Interviewer: The target is a putative transcriptional regulator from Halorubraceae, possibly just one domain of it. The site mixes greasy helical surface with charged side chains and backbone carbonyls. How does a minibinder cover the greasy parts without leaving polar groups stranded?

Target: MKFIEELVVEEFFPTVRSLLAESLRDRGLTQREVADGLGISQSAVSKYAHGEVAHNEAIADDDRVVELVERVADGLATGDMSRVQALSRSRC

Starting binder: MSKIEDLFSKFVEILSKDGGNYKERVAIALYILIRMGALYDEITEKNIDEEIKKRFKRIIVKLLLLALAALSDDPKEKERYLKLYEKLEEEEAQ

Backbone model:
């Protein structure tokens, strides 16, 4: 039996990150811009954006997940998520 | 560990606010979770202590359950997520 922790770490977040990376690239962000926004490597962005990472289709097809991913992508692409981005970039 | 605690506090604060755009607050919380997941992956690549990885993973799962409960419109779904959250809290206390 699979623990909740395993489902979240192994299936949910990789799927959501993949959807978000793809959405940001579709909006015209560069690979570096996506990597900076998500806090991942540029090579990871390439894998996510090109569908080279296995993901959970039940999660990826959930309209609520898709809508929230699009809201996050909008905020990152326009800079409206500045409060969140400032927290994420405090490590600079 | 202070960065993780800061993110956790921001997550709880965002979800606890009254008023405003509920879906926008959940979207911000989701972004924080994505960043925590990315941080977890980075830590895993650098061979950090397994006990720290396990604690970090559990924090991420608990925050996701709270976000899913907040996102859910169906009372049965919301209750299911909150019960899973409470179960994890009980396991930590034991």
């Amino acid at each position: 039996m699979k623990f909740i922790e395993e489902l979240v770490v192994e299936e949910f977040f990789p799927t959501v990150r993949s959807l978000l990376a793809e959405s940001l690239r579709d909006r015209g962000l560069t690979q570096r811009e996506v990597a900076d926004g998500l806090g991942i490597s540029q090579s990871a962005v390439s894998k996510y954006a090109h569908g080279e990472v296995a993901h959970n289709e039940a999660i990826a097809d959930d309209d609520r997940v898709v809508e929230l991913v699009e809201r996050v992508a909008d905020g990152l692409a326009t800079g409206d998520m500045s409060r969140v981005q400032a927290l994420s970039r405090s490590r600079c | 560990m202070s960065k993780i605690e800061d993110l956790f506090s921001k997550f709880v604060e965002i979800l606890s606010k009254d008023g405003g755009n509920y879906k926008e607050r959940v979207a911000i919380a989701l972004y924080i979770l994505i960043r925590m997941g990315a941080l977890y992956d980075e830590i895993t690549e650098k061979n950090i202590d397994e006990e720290i990885k396990k604690r970090f993973k559990r924090i991420i799962v608990k925050l996701l359950l709270l976000a899913l409960a907040a996102l859910s419109d169906d009372p049965k779904e919301k209750e299911r997520y909150l019960k899973l959250y409470e179960k994890l809290e009980e396991e930590e206390a034991q």

Designer: We can examine that through substitutions, comparing each design with the reference, the best one so far. Every structure and ranking here comes from a prediction model, and none is measured at the bench.

Interviewer: What happens with I48A in the binder?

Designer: It ranks worse, and the model cannot place it confidently on the target. I48 lies in a binder loop and has no consistent target contact, so contacts don't explain this. It may support the binder's own fold.

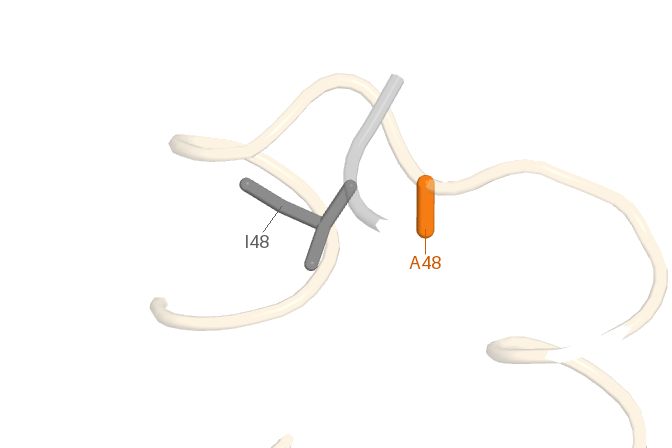
I48A, overlaid on the earlier pose with no target residue near enough to draw, follows the close-up scheme of old side chain gray, new orange and target blue. Here and below, any dashes link polar atoms that lie close in one sampled model; the discussion ignores those that don't recur across predictions.

Interviewer: And L30F, in binder helix 2?

Designer: That ranks better and becomes the reference. The leucine rests against target L68, while the phenylalanine also reaches target F12 and V16. The larger ring probably fills a hydrophobic hollow more completely, outweighing lost contacts with target S88 and I4.

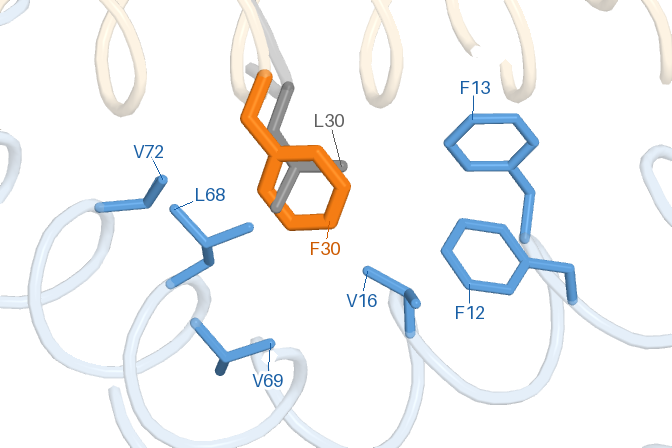
L30F is shown with target F12, F13, V16, L68, V69 and V72.

Interviewer: What about D6R, I28K and V61A together?

Designer: The design ranks higher, and all three carry forward. In helix 1, R6 lies against target L87 and hydrogen-bonds to its backbone, where the aspartate had no stable partner. K28 keeps the isoleucine's contact with target M81. A61, in helix 3, retains target E5 and V8 but gives up I4. The new hydrogen bond may help, though no substitution is isolated.

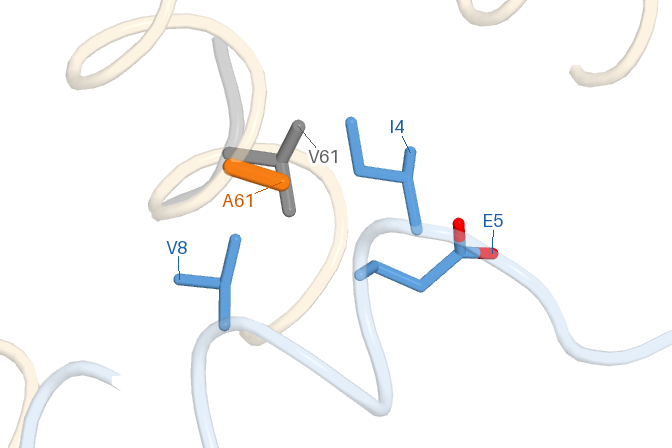
V61A appears beside target I4, E5 and V8.

Interviewer: How do A27L and G37S fare?

Designer: They rank better, giving a new reference. Both sit in helix 2. Alanine 27 meets only target R71, whereas leucine adds V72 and M81. Glycine 37 grazes target R17, but serine hydrogen-bonds to it through both backbone and side chain and also contacts target F13. These gains apparently offset binder K23 losing its salt bridge to target E67.

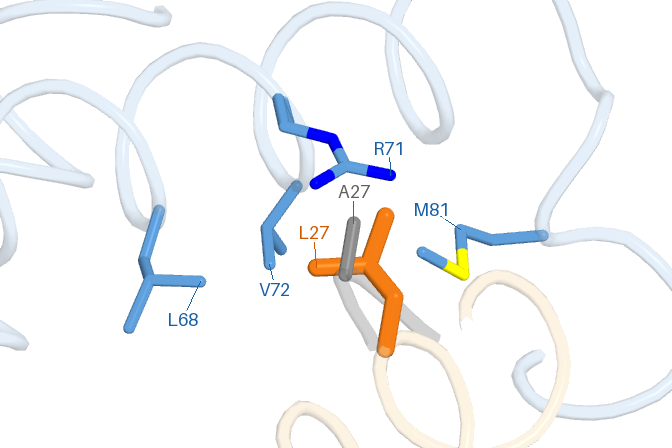
A27L is drawn with target L68, R71, V72 and M81.

Interviewer: Suppose helix 3 takes I60V and L68Y.

Designer: The pair ranks lower and is dropped. V60 touches target V9 and F13 as the isoleucine does, and binder Y68 settles against target F12 and L68, where the leucine only brushes the latter. Meanwhile, binder I34 loses target R17. Valine may fill its space less well, or tyrosine may crowd its neighbours.

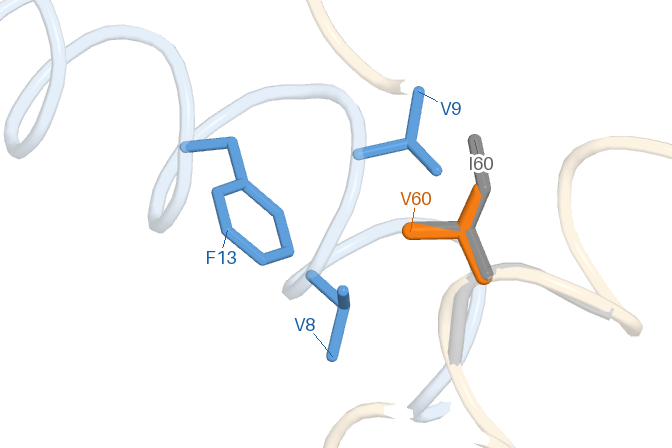
I60V sits alongside target V8, V9 and F13.

Interviewer: What do D41E, A61K and L64F do?

Designer: They rank worse. E41 preserves the salt bridge to target R17 and adds a hydrogen bond to target Y48. However, K61 loses the alanine's contact with target V8 and hardly reaches E5, while F64 meets the same target V8, F12 and F13 as leucine. Extra bulk may keep helix 3 from seating closely.

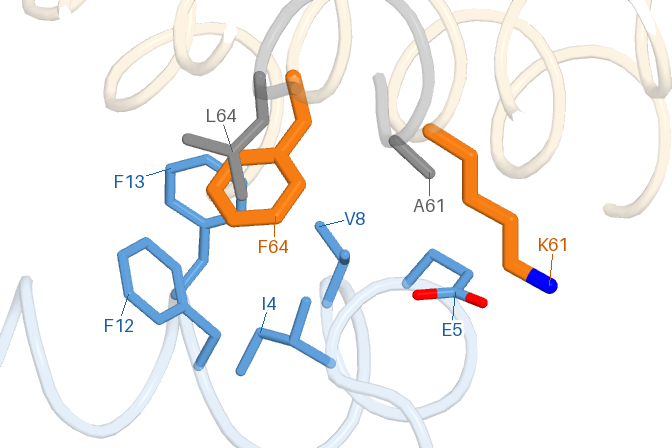
L64F and A61K are shown with target I4, E5, V8, F12 and F13.

Interviewer: And E5D, K10A and K57G?

Designer: This design ranks higher and takes over as the reference. Binder position 5 has no steady target contact either way, and A10 still touches target L87. G57 gives up the lysine's salt bridge to target E6 and most of its contact with target E5 and V9. Elsewhere, binder E13 gains a salt bridge to target R83. Perhaps removing the lysines lets the helices settle, but the contacts leave that open.

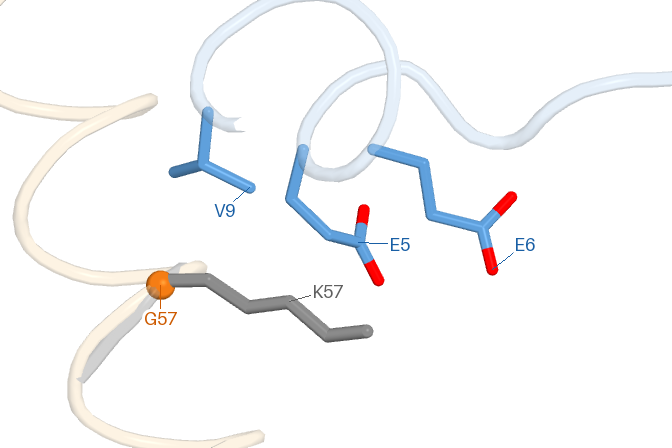
K57G is pictured near target E5, E6 and V9.

Interviewer: What comes of R6N with Y31L?

Designer: It ranks far worse. Binder Y31, in helix 2, hydrogen-bonds to the backbone of target G37 and nestles among target G37, V72, L76, M81, V84 and Q85. Leucine keeps only L76, M81 and V84, and has no hydroxyl to offer. N6 touches target R91, replacing the arginine's now faint contacts nearby. I suspect the missing tyrosine matters most.

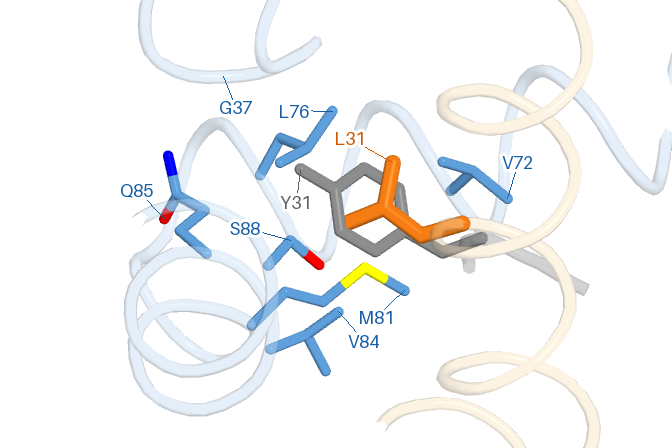
Y31L is drawn among target G37, V72, L76, M81, V84, Q85 and S88.

Interviewer: How about A10M, Y31E and L71W?

Designer: That design ranks lower. E31 retains only target L76, loses the backbone hydrogen bond and brings charge to a largely hydrophobic pocket. M10 loses target L87, while binder W71 adds target R71 to the leucine's contact with target L68. Both replacements for Y31 suggest that the pocket suits a ring with a polar tip, though neither comes alone.

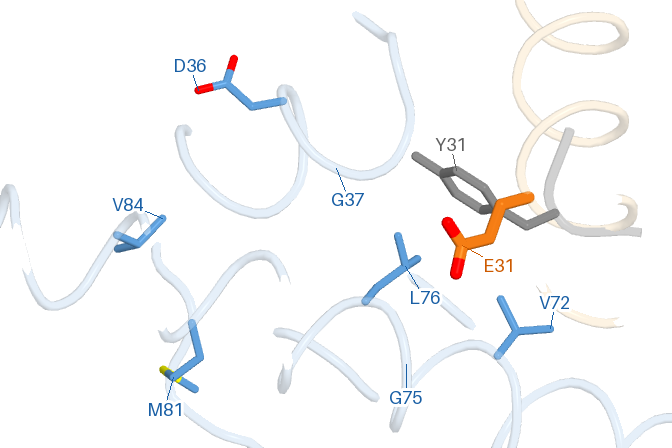
Y31E appears with target D36, G37, V72, G75, L76, M81 and V84.

Interviewer: What about A10P, I34L and L64F?

Designer: Together they rank far lower. Each keeps its partners: target L87 for P10, target F13, V16, R17 and L20 for L34, and target V8, F12 and F13 for F64. Yet binder L7, E13 and I14 lose contacts with target S88, R83 and V84. Proline lacks the amide hydrogen a helix needs, so it may distort helix 1.

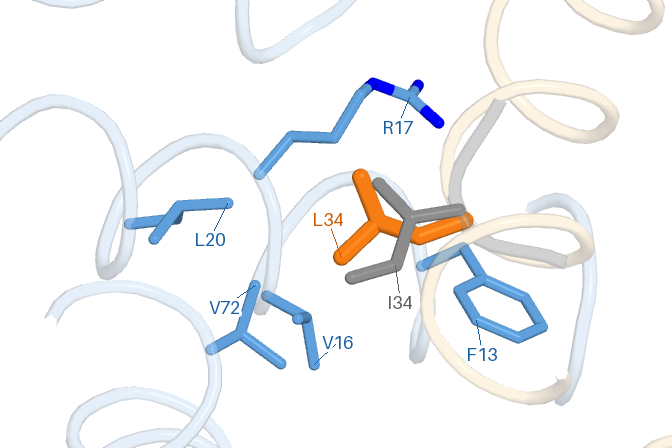
I34L is shown against target F13, V16, R17, L20 and V72.

Interviewer: And I60W alone?

Designer: It ranks far worse. Tryptophan touches the same target V9 and F13 as isoleucine, while binder I34 loses target R17 and binder R35 loses its hydrogen bond to the target D36 backbone. The large ring probably wedges the surfaces apart. Since the design with valine also ranks lower, isoleucine may be about the size that fits.

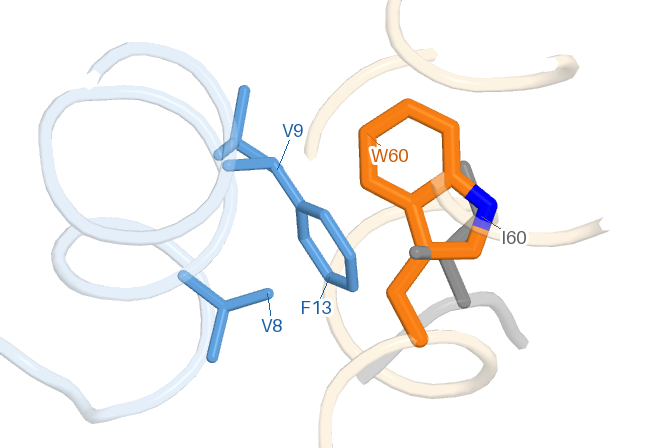
I60W lies beside target V8, V9 and F13.

Interviewer: What if L27A restores the original alanine?

Designer: The design ranks worse, so leucine stays. Alanine keeps target R71 but cannot reach V72 or M81, and binder K23 regaining its salt bridge to target E67 does not compensate. This isolates a benefit of L27, most likely its coverage of that hydrophobic patch.

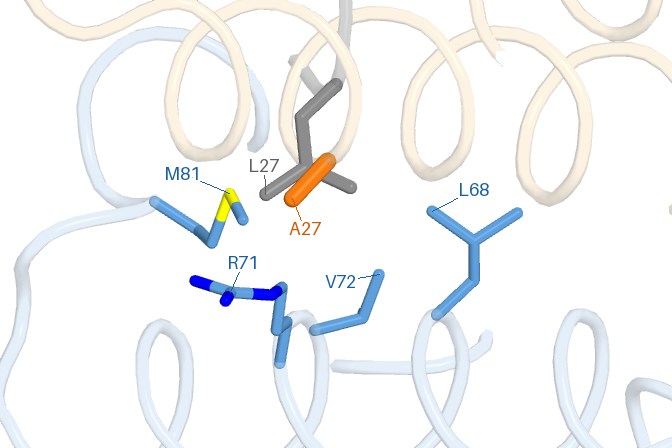
L27A is pictured with target L68, R71, V72 and M81.

Interviewer: How do A10E, D18I and Y40I compare?

Designer: They rank far lower than the reference. E10 keeps target L87 and adds a salt bridge to target R83. Loop position 18 has no regular target contact before or after. I40, in helix 2, loses the tyrosine's contact with target V9, and binder I14 and K28 both lose target V84. The lost packing may outweigh the new charge pair.

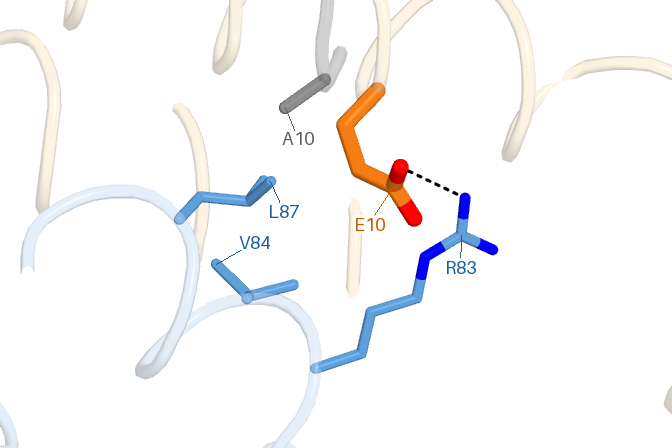
A10E is drawn near target R83, V84 and L87.

Interviewer: And S37Y, G57V and K87M?

Designer: That combination ranks worse. Y37 spreads over target V9, F13, P14 and R17 and hydrogen-bonds to the V9 backbone, but forfeits the serine's hydrogen bonds to R17. V57 presses on target E5 and V9, which glycine only skims. In helix 4, M87 trades target I4 for target M1. Added contact may not make up for leaving the arginine less well paired.

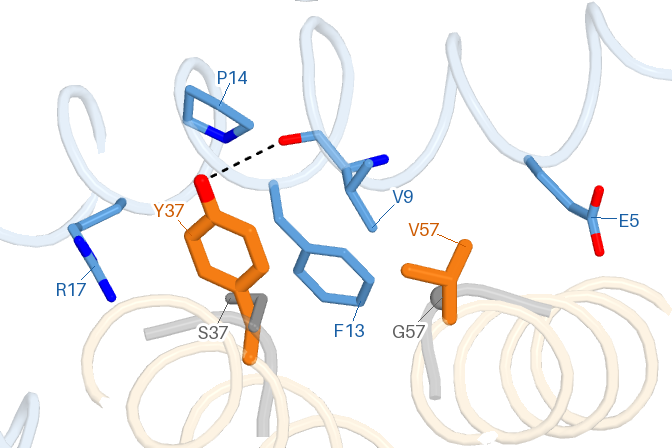
S37Y and G57V appear with target E5, V9, F13, P14 and R17.

Interviewer: What does Y81F do in helix 4?

Designer: It ranks about the same, and the reference stands. Removing the hydroxyl removes a hydrogen bond to target R64 and leaves no stable target contact. That bond seems dispensable, perhaps because water can replace it at the interface's edge.

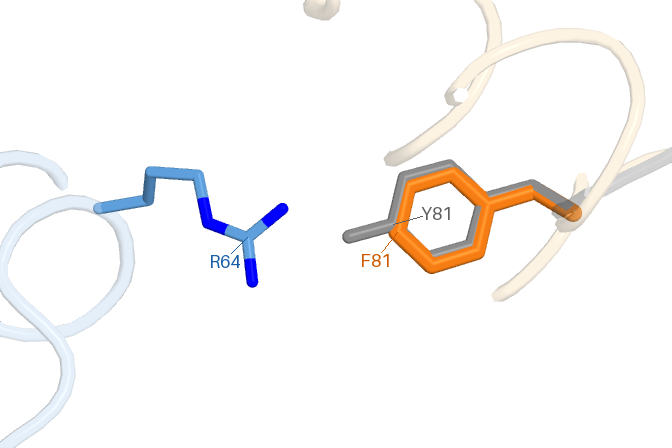
Y81F is shown beside target R64.

Interviewer: And binder L68N with E77K?

Designer: The pair ranks far worse. K77 loses the glutamate's packing and salt bridge with target R64, putting a positive charge where a negative one meets the arginine. N68 loses the leucine's light touch on target L68. Charge reversal is a plausible cause, but a polar asparagine could also disturb the binder's own packing.

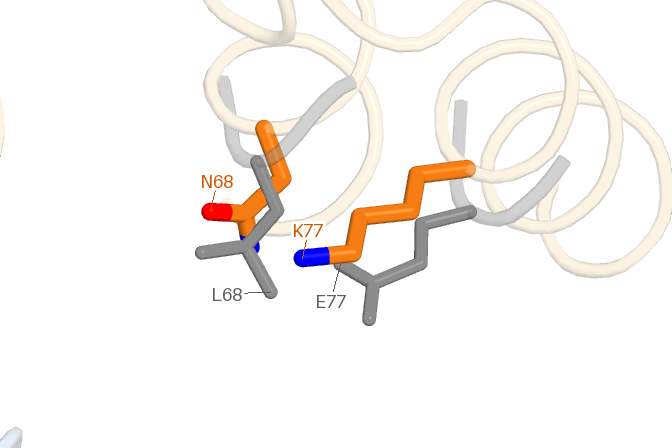
E77K and L68N are shown with the old binder overlaid on the new pose and no target residue near enough to draw.

Interviewer: What about A38V and K87N?

Designer: The ranking is essentially unchanged, so neither is kept. V38, in helix 2, rests on target I40, which alanine only grazes, and N87 loses the lysine's contact with target I4. Either both positions are tolerant or the effects cancel.

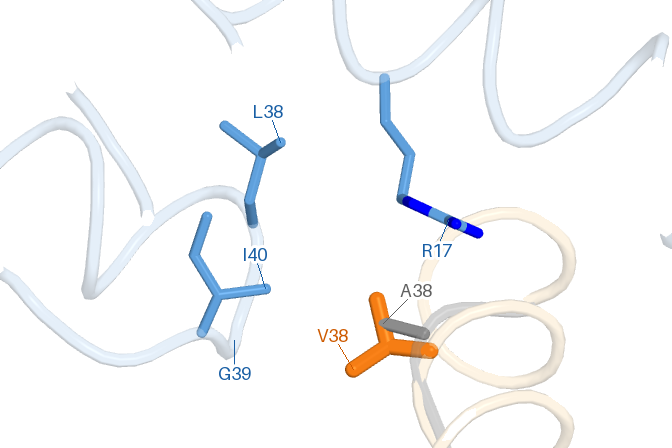
A38V sits near target R17, L38, G39 and I40.

Interviewer: How do R6L, E13W and L68Y turn out?

Designer: They rank lower. L6, like the arginine, makes only glancing contact. W13 stays on target L87 but cannot form the glutamate's salt bridge with target R83. Binder Y68 reaches target F12, R64 and L68, yet again appears in a design that ranks worse. The lost salt bridge or crowding by tyrosine could be responsible.

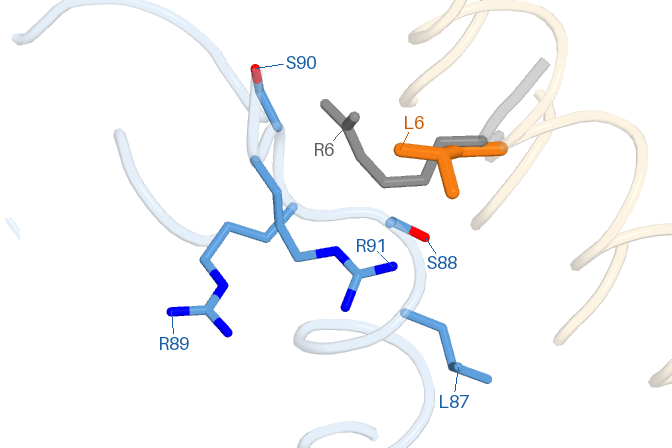
R6L is drawn with target L87, S88, R89, S90 and R91.

Interviewer: And L65F with L88V?

Designer: This ranks better and becomes the reference. Leucine 65, in helix 3, scarcely reaches target I4, whereas phenylalanine lies against both I4 and V8. V88, in helix 4, keeps its contact with target I4, and binder E91 gains target F3. The ring probably covers this hydrophobic patch better, though the substitutions aren't separated.

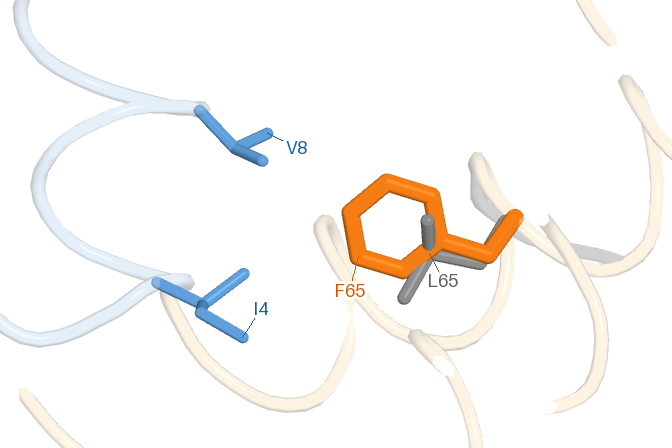
L65F is shown with target I4 and V8.

Interviewer: Which design comes out best overall?

Designer: That one. It ranks far better than the start, with a confidently predicted interface, and carries E5D, D6R, K10A, A27L, I28K, L30F, G37S, K57G, V61A, L65F and L88V.

Final binder: MSKIDRLFSAFVEILSKDGGNYKERVLKAFYILIRMSALYDEITEKNIDEEIKKRFGRIIAKLLFLALAALSDDPKEKERYLKLYEKVEEEEAQ

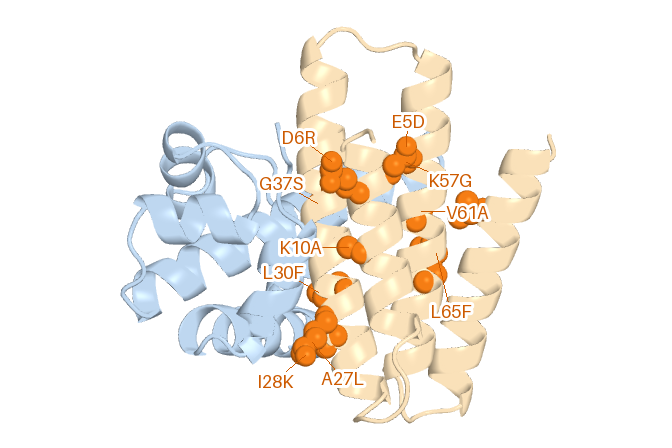
The whole final complex has the target in pale blue, the binder in pale orange and side chains that differ from the start as orange spheres.

Interviewer: So what does this target want from a binder?

Designer: The predictions favor a closely fitted hydrophobic centre. On binder helix 2, that means leucine at 27 against target V72 and M81, phenylalanine at 30 against target F12 and V72, and tyrosine at 31 bonding to the target G37 backbone, with I34 alongside. On helix 3, they favor I60 and L64 against target V8, V9, F12 and F13, a small residue at 61, and phenylalanine at 65 over target I4. Single substitutions directly support the choices at 27, 30 and 60, while the rest are inferred from combinations.

Around that centre, the predictions favor partners for the target's arginines: binder S37 and D41 for R17, E13 for R83, and E77 for R64. They argue against tryptophan at binder position 60 and against shortening loop residue I48. More tentatively, avoid replacing Y31 or Y40, adding bulk at 37, 61, 64 or 68, putting proline in helix 1, or making 77 positive. An extra contact does not guarantee a higher rank, especially when an established one is lost along the way.